# Designing a nanobody against a cullin

How does a binder grip an uneven site, where aromatic rings sit among glycines, alanines and a few polar groups? That is the problem posed by this target, a Mycobacteriaceae protein annotated as a cullin, a subunit of E3 ubiquitin ligase. All structures and binding effects here are computed predictions rather than measurements.

Target sequence, possibly a single domain: MDLVDPGAESPRETWLRLLLIRAGFPRPQTQIPVYDEYGQLVAVIDMGWAGIKVGVDYEGDHHRTDRRTFNKDIKRAEALTELGWTDVRVTVEDTEGGIIWRVSAAWQRRT

Starting nanobody (VHH): DVQLVESGGGLVQPGGSLRLSCAASESIFRNNPMAWYRQGPGEQRELVAVIFVDGTTHYADSVKGRFTISRDNAKNMVYLLMSNLRPEDTAVYYCNRITGRPWGQGTQVTVSS

Modelled complex:
């Protein structure tokens, strides 16, 4: 089974991608696979810019799930940080301005 | 080759006001959100305020309620009205689009009694 499902994007992810484009960021890559030093897939990031290791994930859809998913999310965040990624995690409670702000800050650090 | 010209900075007492202006080239300004950034002594440049083409605005928490960004799309101008200034607002202020390069010279704002 493919660990990457190209082209799959929820309506909330589409909204987020269009927000970033409207804010003036380059068009983000979507569904970005991240592998560790042993070649194992540690995460698929919703969207971002792999060249500067800035990702943006929408965090609303699956947080009611079982403990396996919760523990996997914790390990995912740790793995991304260890691999040098800044992953901006967006929820339904974030405003457009807050999202733009946090992504701009991540971008500024890398450019 | 000057694409961004910031102006309006100066020395002001705490509690005072200044209005910054930014003249941008059409290529930077047209159809882009515009922003003000600042860089204090020994600090990294930080985003202060953003204004979209449609006039929607966003601000850093540290300046919310005190600063107002605006734009004049006909003149390719961006403004930052700063009120109730504090010593920690001391910085060089820059305008640009969100992911912009190059930067202008900036305009120095110094808040000191």
């Amino acid at each position: 089974m493919d660990l990457v499902d190209p082209g799959a994007e929820s309506p909330r992810e589409t909204w987020l991608r269009l927000l970033l484009i409207r804010a003036g960021f380059p068009r983000p890559q979507t569904q970005i696979p991240v592998y560790d030093e042993y070649g194992q897939l540690v995460a698929v990031i919703d969207m971002g810019w792999a060249g500067i290791k800035v990702g943006v994930d929408y965090e609303g859809d699956h947080h009611r799930t079982d403990r396996r998913t919760f523990n996997k999310d914790i390990k995912r965040a740790e793995a991304l940080t260890e691999l040098g990624w800044t992953d901006v995690r967006v929820t339904v409670e974030d405003t457009e301005g807050g999202i733009i702000w946090r992504v701009s800050a991540a971008w500024q650090r890398r450019t | 080759d000057v694409q961004l010209v910031e102006s309006g900075g100066g020395l002001v007492q705490p509690g005072g006001s200044l209005r910054l202006s930014c003249a941008a080239s059409e290529s930077i300004f047209r159809n882009n959100p515009m922003a003000w950034y600042r860089q204090g002594p020994g600090e990294q440049r930080e985003l202060v305020a953003v204004i979209f083409v449609d006039g929607t605005t966003h601000y850093a928490d540290s300046v919310k309620g005190r600063f107002t960004i605006s734009r004049d799309n006909a003149k390719n101008m961006v403004y930052l009205l700063m009120s109730n200034l504090r010593p920690e607002d001391t910085a060089v202020y820059y305008c640009n689009r969100i992911t912009g390069r190059p930067w202008g010279q900036g305009t120095q704002v110094t808040v000191s009694s």

Numbering is sequential along each chain and follows no antibody scheme. Each round edits the reference, the best nanobody so far, in its binding loops, CDR1 to CDR3.

1. How does N31G/F52L affect predicted affinity? N31 in CDR1 has no steady contact, while F52 in CDR2 lies against target R22, A23 and I100. Predicted affinity increases, and both edits enter the reference. L52 retains only the contact with R22, so the contacts do not explain the gain, and either edit could be responsible.

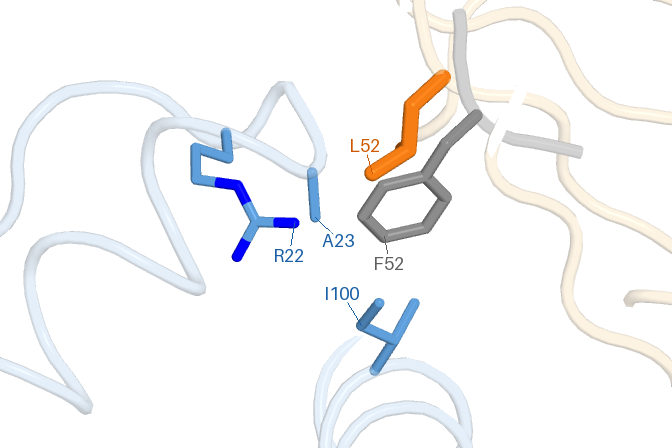
F52L is shown with target R22, A23 and I100, the old side chain in gray, the new in orange and the target residues in blue. The close-ups each come from a single predicted structure, whose polar contacts are dashed; the text counts only contacts that most of the models share.

2. Does P33K/Y59K improve recognition of the target? P33 in CDR1 rests on target A23 and G24, and Y59 in CDR2 grazes target W101. No, predicted recognition worsens sharply, and the reference stands. No reliable pose emerges, possibly because lysine at 33 brings a charge onto a nonpolar patch.

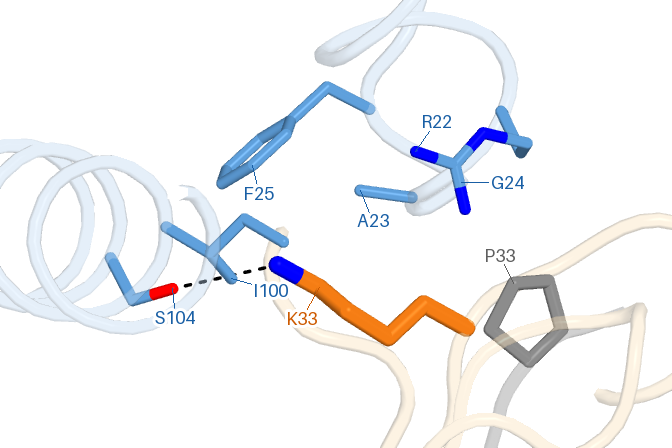
P33K is shown with target residues including A23, G24 and F25.

3. Does P33I/H58Y tighten or loosen the modelled complex? P33 touches target A23 and G24. H58 in CDR2 hydrogen-bonds to target E96 and also meets G97, I100 and W101. The modelled complex tightens, and both edits are kept. I33 extends to target F25, while Y58 keeps the histidine's partners except E96. Binder L47 gains target S104 and A105 but loses a backbone hydrogen bond to W101, and other contacts shift too. Better nonpolar packing may outweigh the lost bonds, though neither edit can be credited alone.

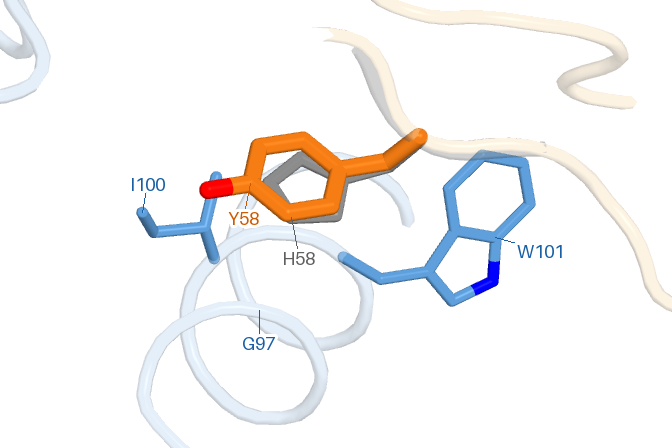
H58Y is shown with target G97, I100 and W101, the old binder laid onto the new pose.

4. Does I98V/R101G make a better, worse or equivalent binder? In CDR3, I98 contacts target F25 and S104, while R101 has no steady partner. The predicted binder is better and becomes the reference. V98 keeps both partners and G101 has none, so the contacts leave the gain unexplained. An easier fit for valine or a more flexible loop could contribute.

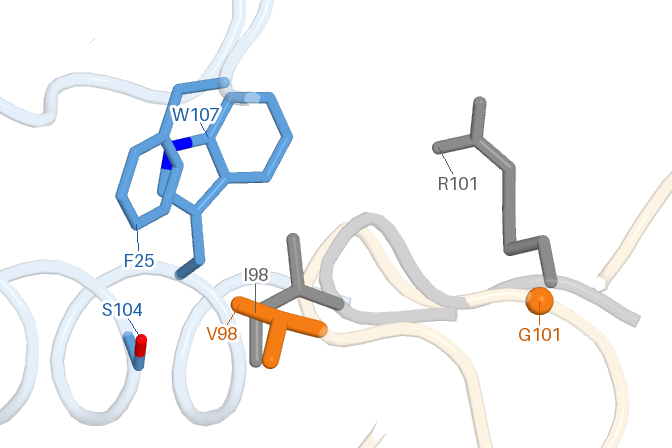
I98V/R101G is shown with target F25, S104 and W107.

5. What does Y59D/V98L do to binding? Y59 brushes target W101, and V98 sits against target F25 and S104. It impairs predicted binding and is dropped. Both new residues keep those partners, while binder L52 loses target I100 and binder L47 gains target Q108. The larger leucine may shift the binder, or the new charge may be costly.

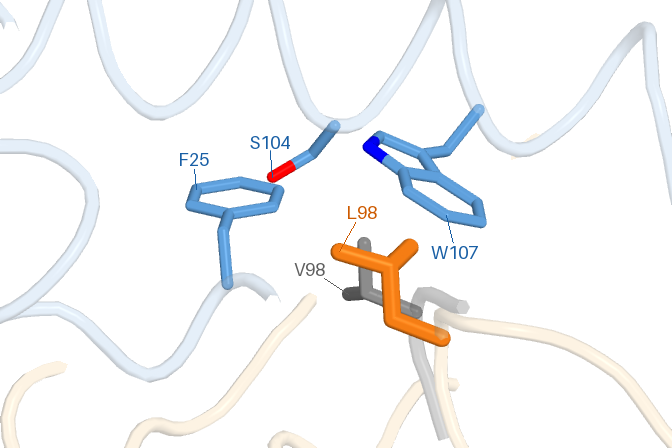
V98L is shown with target F25, S104 and W107.

6. What effect does I33T/Y59N have on affinity? I33 covers target A23, G24 and F25, and Y59 skims target W101. Predicted affinity decreases greatly, so the reference stays. T33 hydrogen-bonds to the backbone of A23 but gives up G24 and F25, while N59 still skims W101. The new bond probably cannot repay the lost nonpolar cover.

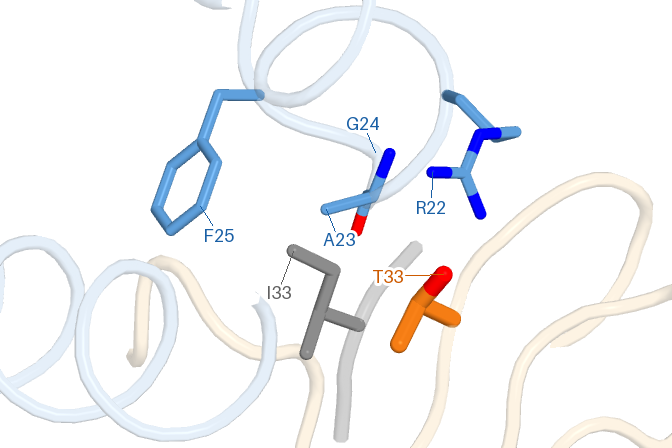
I33T is shown with target R22, A23, G24 and F25.

7. Does D54T/T56D improve recognition? Neither CDR2 residue contacts the target steadily. No, predicted recognition is essentially unaffected, and the edits are not kept. Binder V98 trades target F25 for W107, but the edited residues still lack partners, which likely explains why moving the charge matters little.

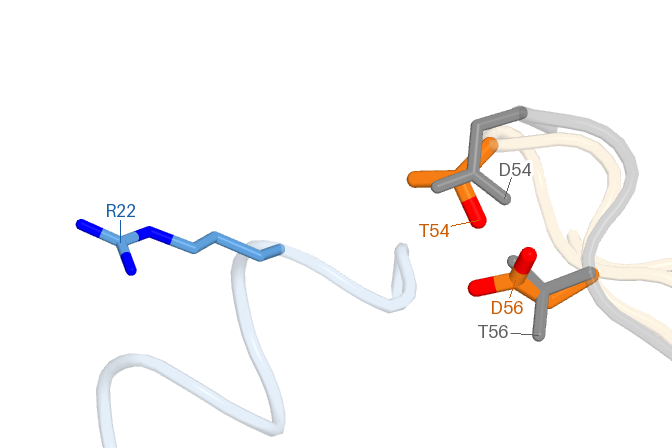
D54T/T56D is shown with target R22.

8. Does R30S/T56D tighten or loosen the complex? R30 in CDR1, like T56, has no lasting target contact. Neither; the modelled complex is about as tight as the reference, which remains. Binder V98 loses target F25, and the new side chains engage nothing, presumably leaving the altered charges in solvent.

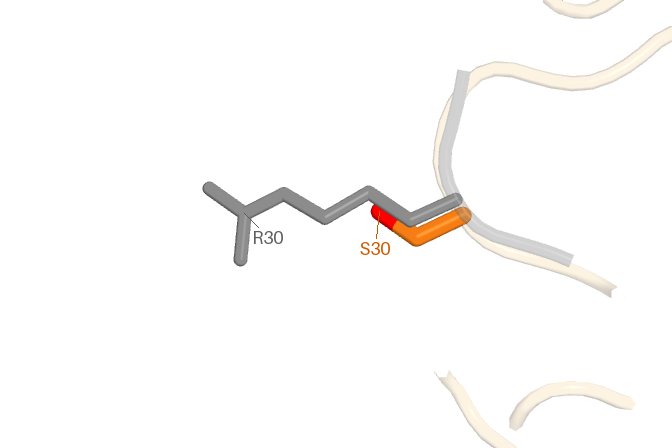
R30S is shown with no target residue near enough to draw.

9. Is the L52D/Y58F binder better, worse or equivalent? L52 now lies on target A23 and I100, and Y58 on target G97, I100 and W101. It is predicted to be far worse and is discarded. The binder cannot be placed with confidence. A plausible cause is the cost of stripping water from aspartate beside nonpolar side chains.

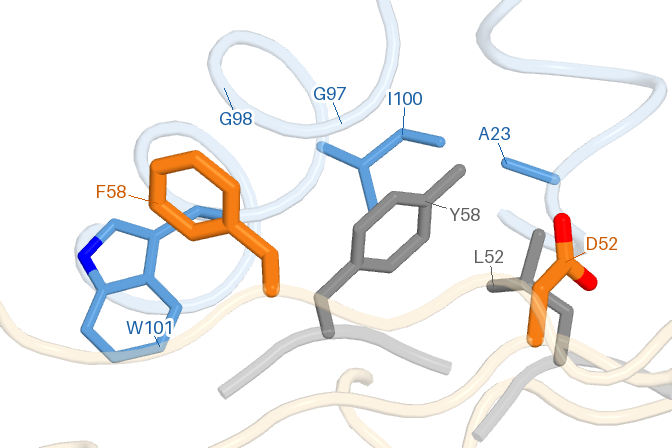
L52D/Y58F is shown with target A23, G97, G98, I100 and W101.

10. What does I33M/L52F do to binding? I33 spans target A23, G24 and F25, and L52 meets target A23 and I100. It severely impairs predicted binding, and the reference holds. There is no dependable pose to inspect. Phenylalanine at 52 is accommodated alongside P33 in the starting design, so the trouble may be methionine, or two enlarged side chains crowding A23.

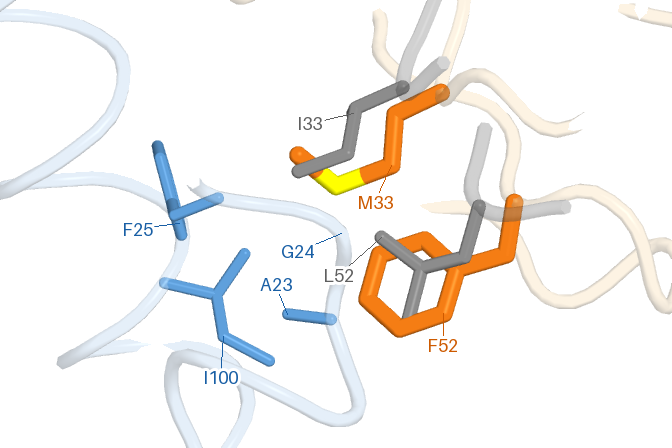
I33M/L52F is shown with target A23, G24, F25 and I100.

11. How does affinity respond to Y58L/V98H? Y58 leans on target G97, I100 and W101, and V98 on target F25 and S104. Predicted affinity falls steeply, and neither edit is kept. L58 loses I100. H98 adds target G24 and a hydrogen bond to the A23 backbone, while binder I33 loses G24 and F25 and binder L52 loses A23. Histidine seems to displace useful packing, and leucine covers less than the ring does.

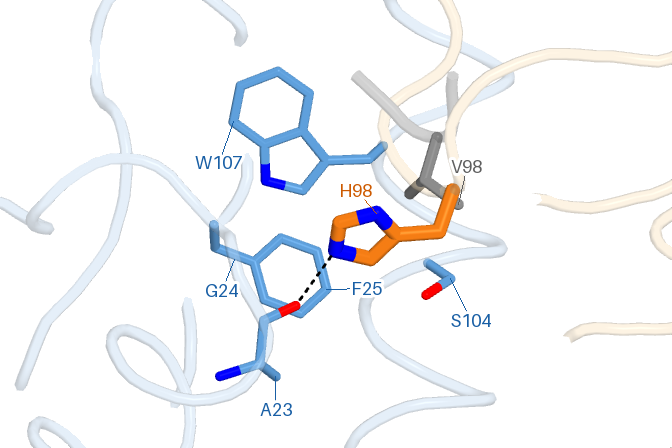
V98H is shown with target A23, G24, F25, S104 and W107.

12. Does Y58P/V98A improve recognition? Y58 covers target G97, I100 and W101, while V98 meets target F25 and S104. No, predicted recognition becomes much worse, leaving the reference in place. P58 reaches only W101, and A98 merely grazes target S104, W107 and Q108. Both side chains are probably too small, and proline may also strain the backbone.

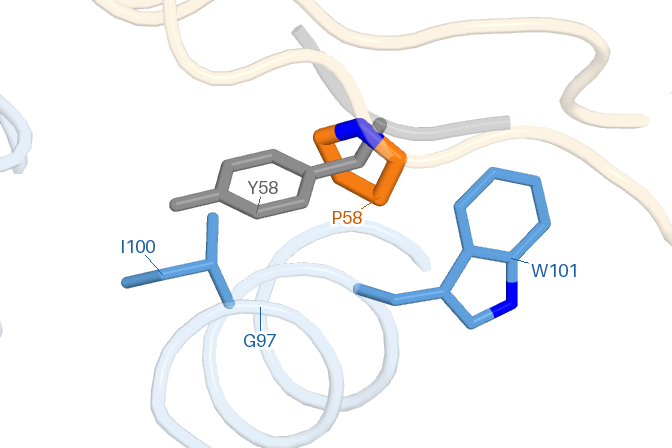
Y58P is shown with target G97, I100 and W101.

13. Does Y58F/V98I tighten or loosen the complex? Y58 rests against target G97, I100 and W101, and V98 against target F25 and S104. It loosens the modelled complex and is set aside. The contacts are unchanged and offer no explanation. Together with rounds 4 and 5, this suggests a preference for valine at 98, although the missing tyrosine hydroxyl could also matter.

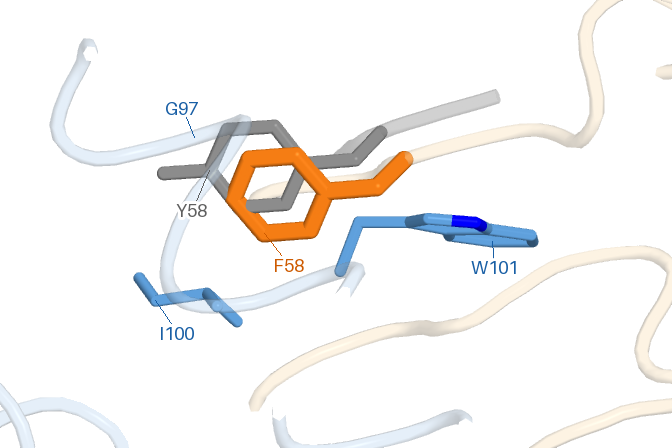
Y58F is shown with target G97, I100 and W101.

14. Does I33L/T99N give a better, worse or equivalent binder? I33 touches target A23, G24 and F25, and T99 in CDR3 touches target P26 and W107. The predicted binder is worse, so the reference is retained. N99 keeps both partners, but L33 loses A23 and binder V98 loses F25. Leucine matches isoleucine in size, so the position of the branch may matter.

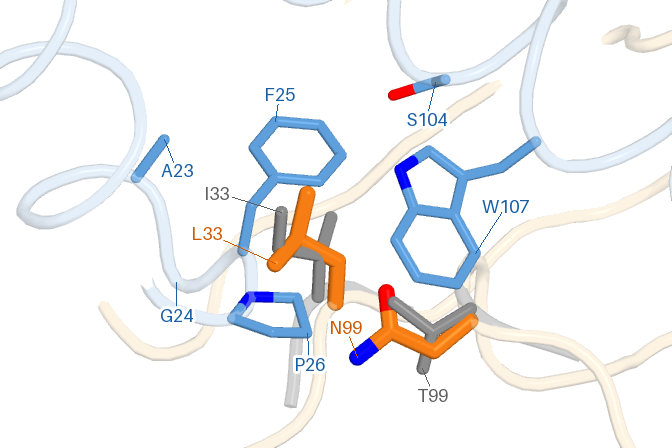
I33L/T99N is shown with target residues including A23, F25, P26 and W107.

15. What does Y58R/T99N do to binding? Y58 contacts target G97, I100 and W101, and T99 contacts target P26 and W107. It strongly impairs predicted binding and is dropped. R58 loses I100, and N99 loses P26. A flexible, charged chain is probably a poor substitute for a ring against this helix.

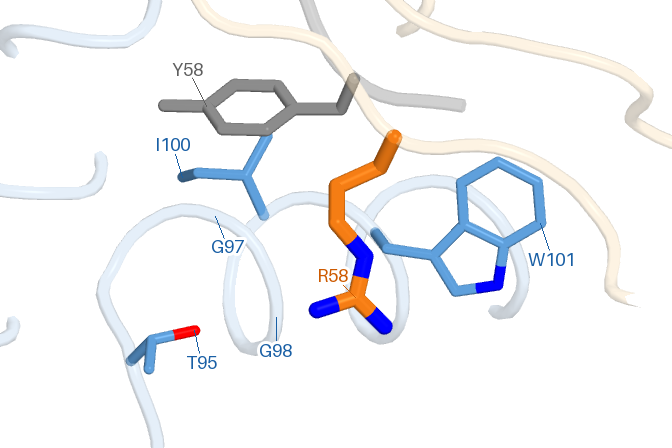
Y58R is shown with target residues including G97, I100 and W101.

16. How does G31E/G100S affect affinity? G31 in CDR1 just reaches target G24, and G100 in CDR3 brushes target T111. There is no discernible effect on predicted affinity, and the reference stays. E31 has no steady partner, S100 settles against T111, and binder L52 loses target I100. These peripheral positions appear tolerant, or the gains and losses may cancel.

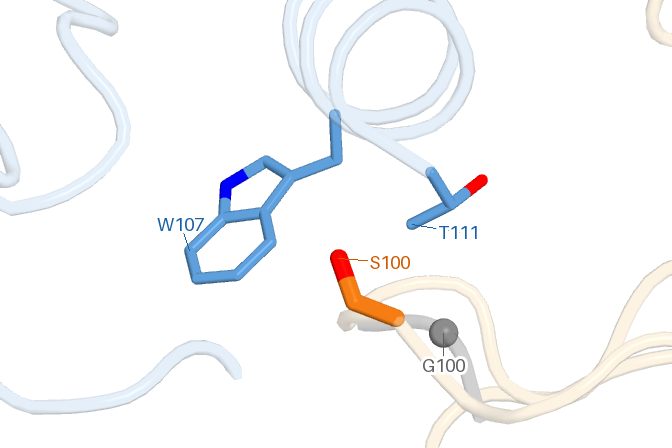
G100S is shown with target W107 and T111.

17. Does L52Y/Y58F improve recognition? L52 sits on target A23 and I100, and Y58 on target G97, I100 and W101. No, predicted recognition worsens greatly, and the edits are discarded. No trustworthy pose results. Since Y58F accompanies a milder loss in round 13, the bulky tyrosine at 52 is the likelier cause.

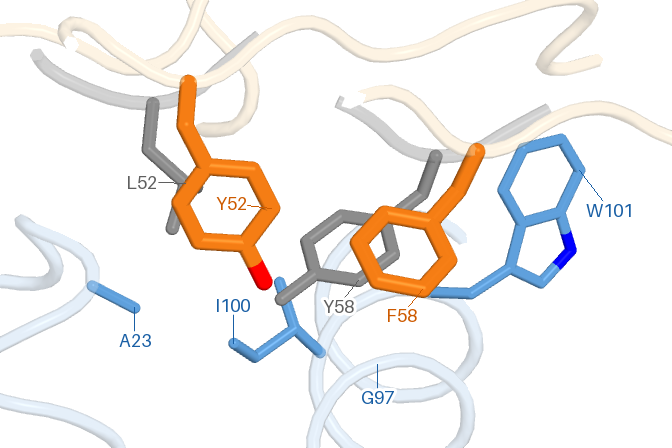
L52Y/Y58F is shown with target A23, G97, I100 and W101.

18. Does I33E/Y58V tighten or loosen the complex? I33 lies across target A23, G24 and F25, and Y58 across target G97, I100 and W101. The modelled complex becomes far looser, so the reference stands. E33 exchanges G24 and F25 for I100, which V58 fails to reach. Binder T99 gains a backbone hydrogen bond to target W107, but charge at 33 and the missing ring likely cost more.

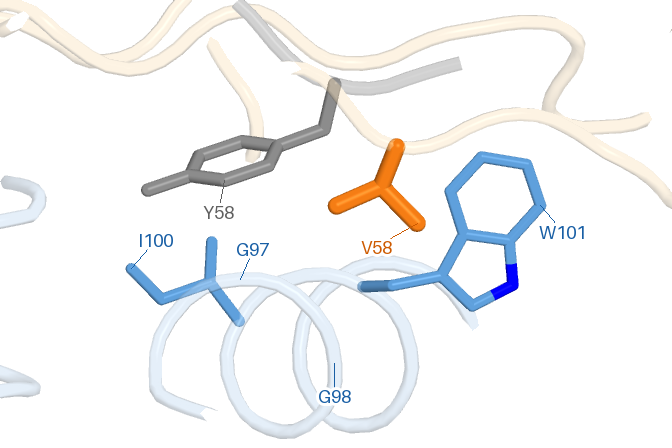
Y58V is shown with target G97, G98, I100 and W101.

19. Is the L52F/Y58L binder better, worse or equivalent? L52 meets target A23 and I100, while Y58 meets target G97, I100 and W101. It is predicted to be much worse and is not kept. Without a reliable pose the reason is uncertain, but a ring at 52 apparently cannot replace one at 58.

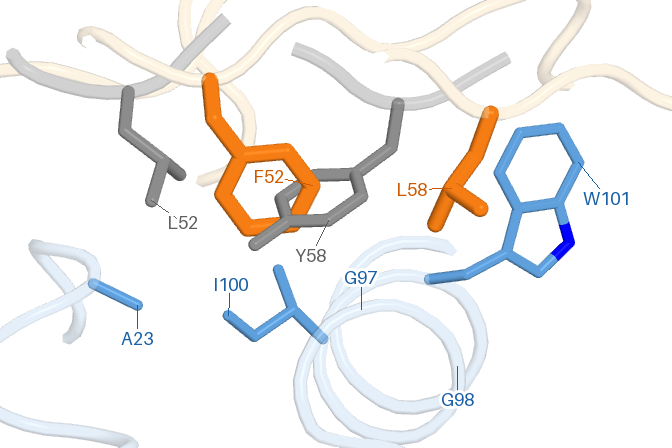
L52F/Y58L is shown with target A23, G97, G98, I100 and W101.

The best design is the reference from round 4, carrying N31G/P33I/F52L/H58Y/I98V/R101G. It is predicted to bind far better than the start, with moderate confidence in the modelled interface.

Final sequence: DVQLVESGGGLVQPGGSLRLSCAASESIFRGNIMAWYRQGPGEQRELVAVILVDGTTYYADSVKGRFTISRDNAKNMVYLLMSNLRPEDTAVYYCNRVTGGPWGQGTQVTVSS

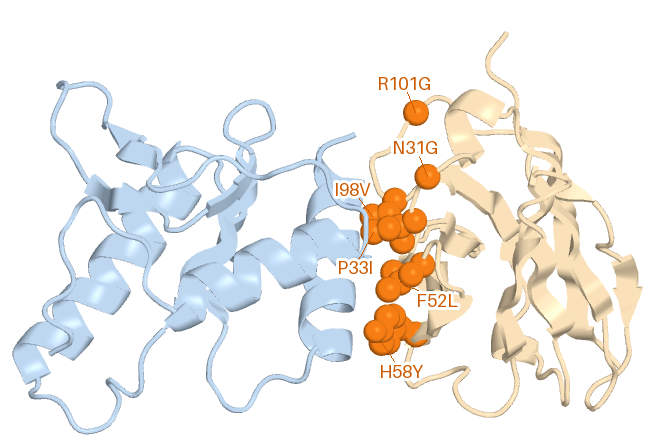
The whole final complex is shown with the target pale blue, the binder pale orange and the side chains that differ from the start as orange spheres.

The predictions favor a closely fitted, largely nonpolar binding face, though paired edits make each individual preference an inference. They favor isoleucine at 33 over target A23, G24 and F25, leucine at 52 against target A23 and I100, and tyrosine at 58 across target G97, I100 and W101. In CDR3, compact valine at 98 suits target F25 and S104, with threonine at 99 beside target P26 and W107. The unedited binder residues L47, V50 and A60 also meet target W101, and binder Y37 meets target Q108.

Binder positions 30, 31, 54, 56 and 100 appear to tolerate the substitutions tried. The predictions argue against charge or extra bulk at 33 and 52, removing the ring at 58, enlarging or shrinking valine at 98, and trading nonpolar packing for an isolated hydrogen bond.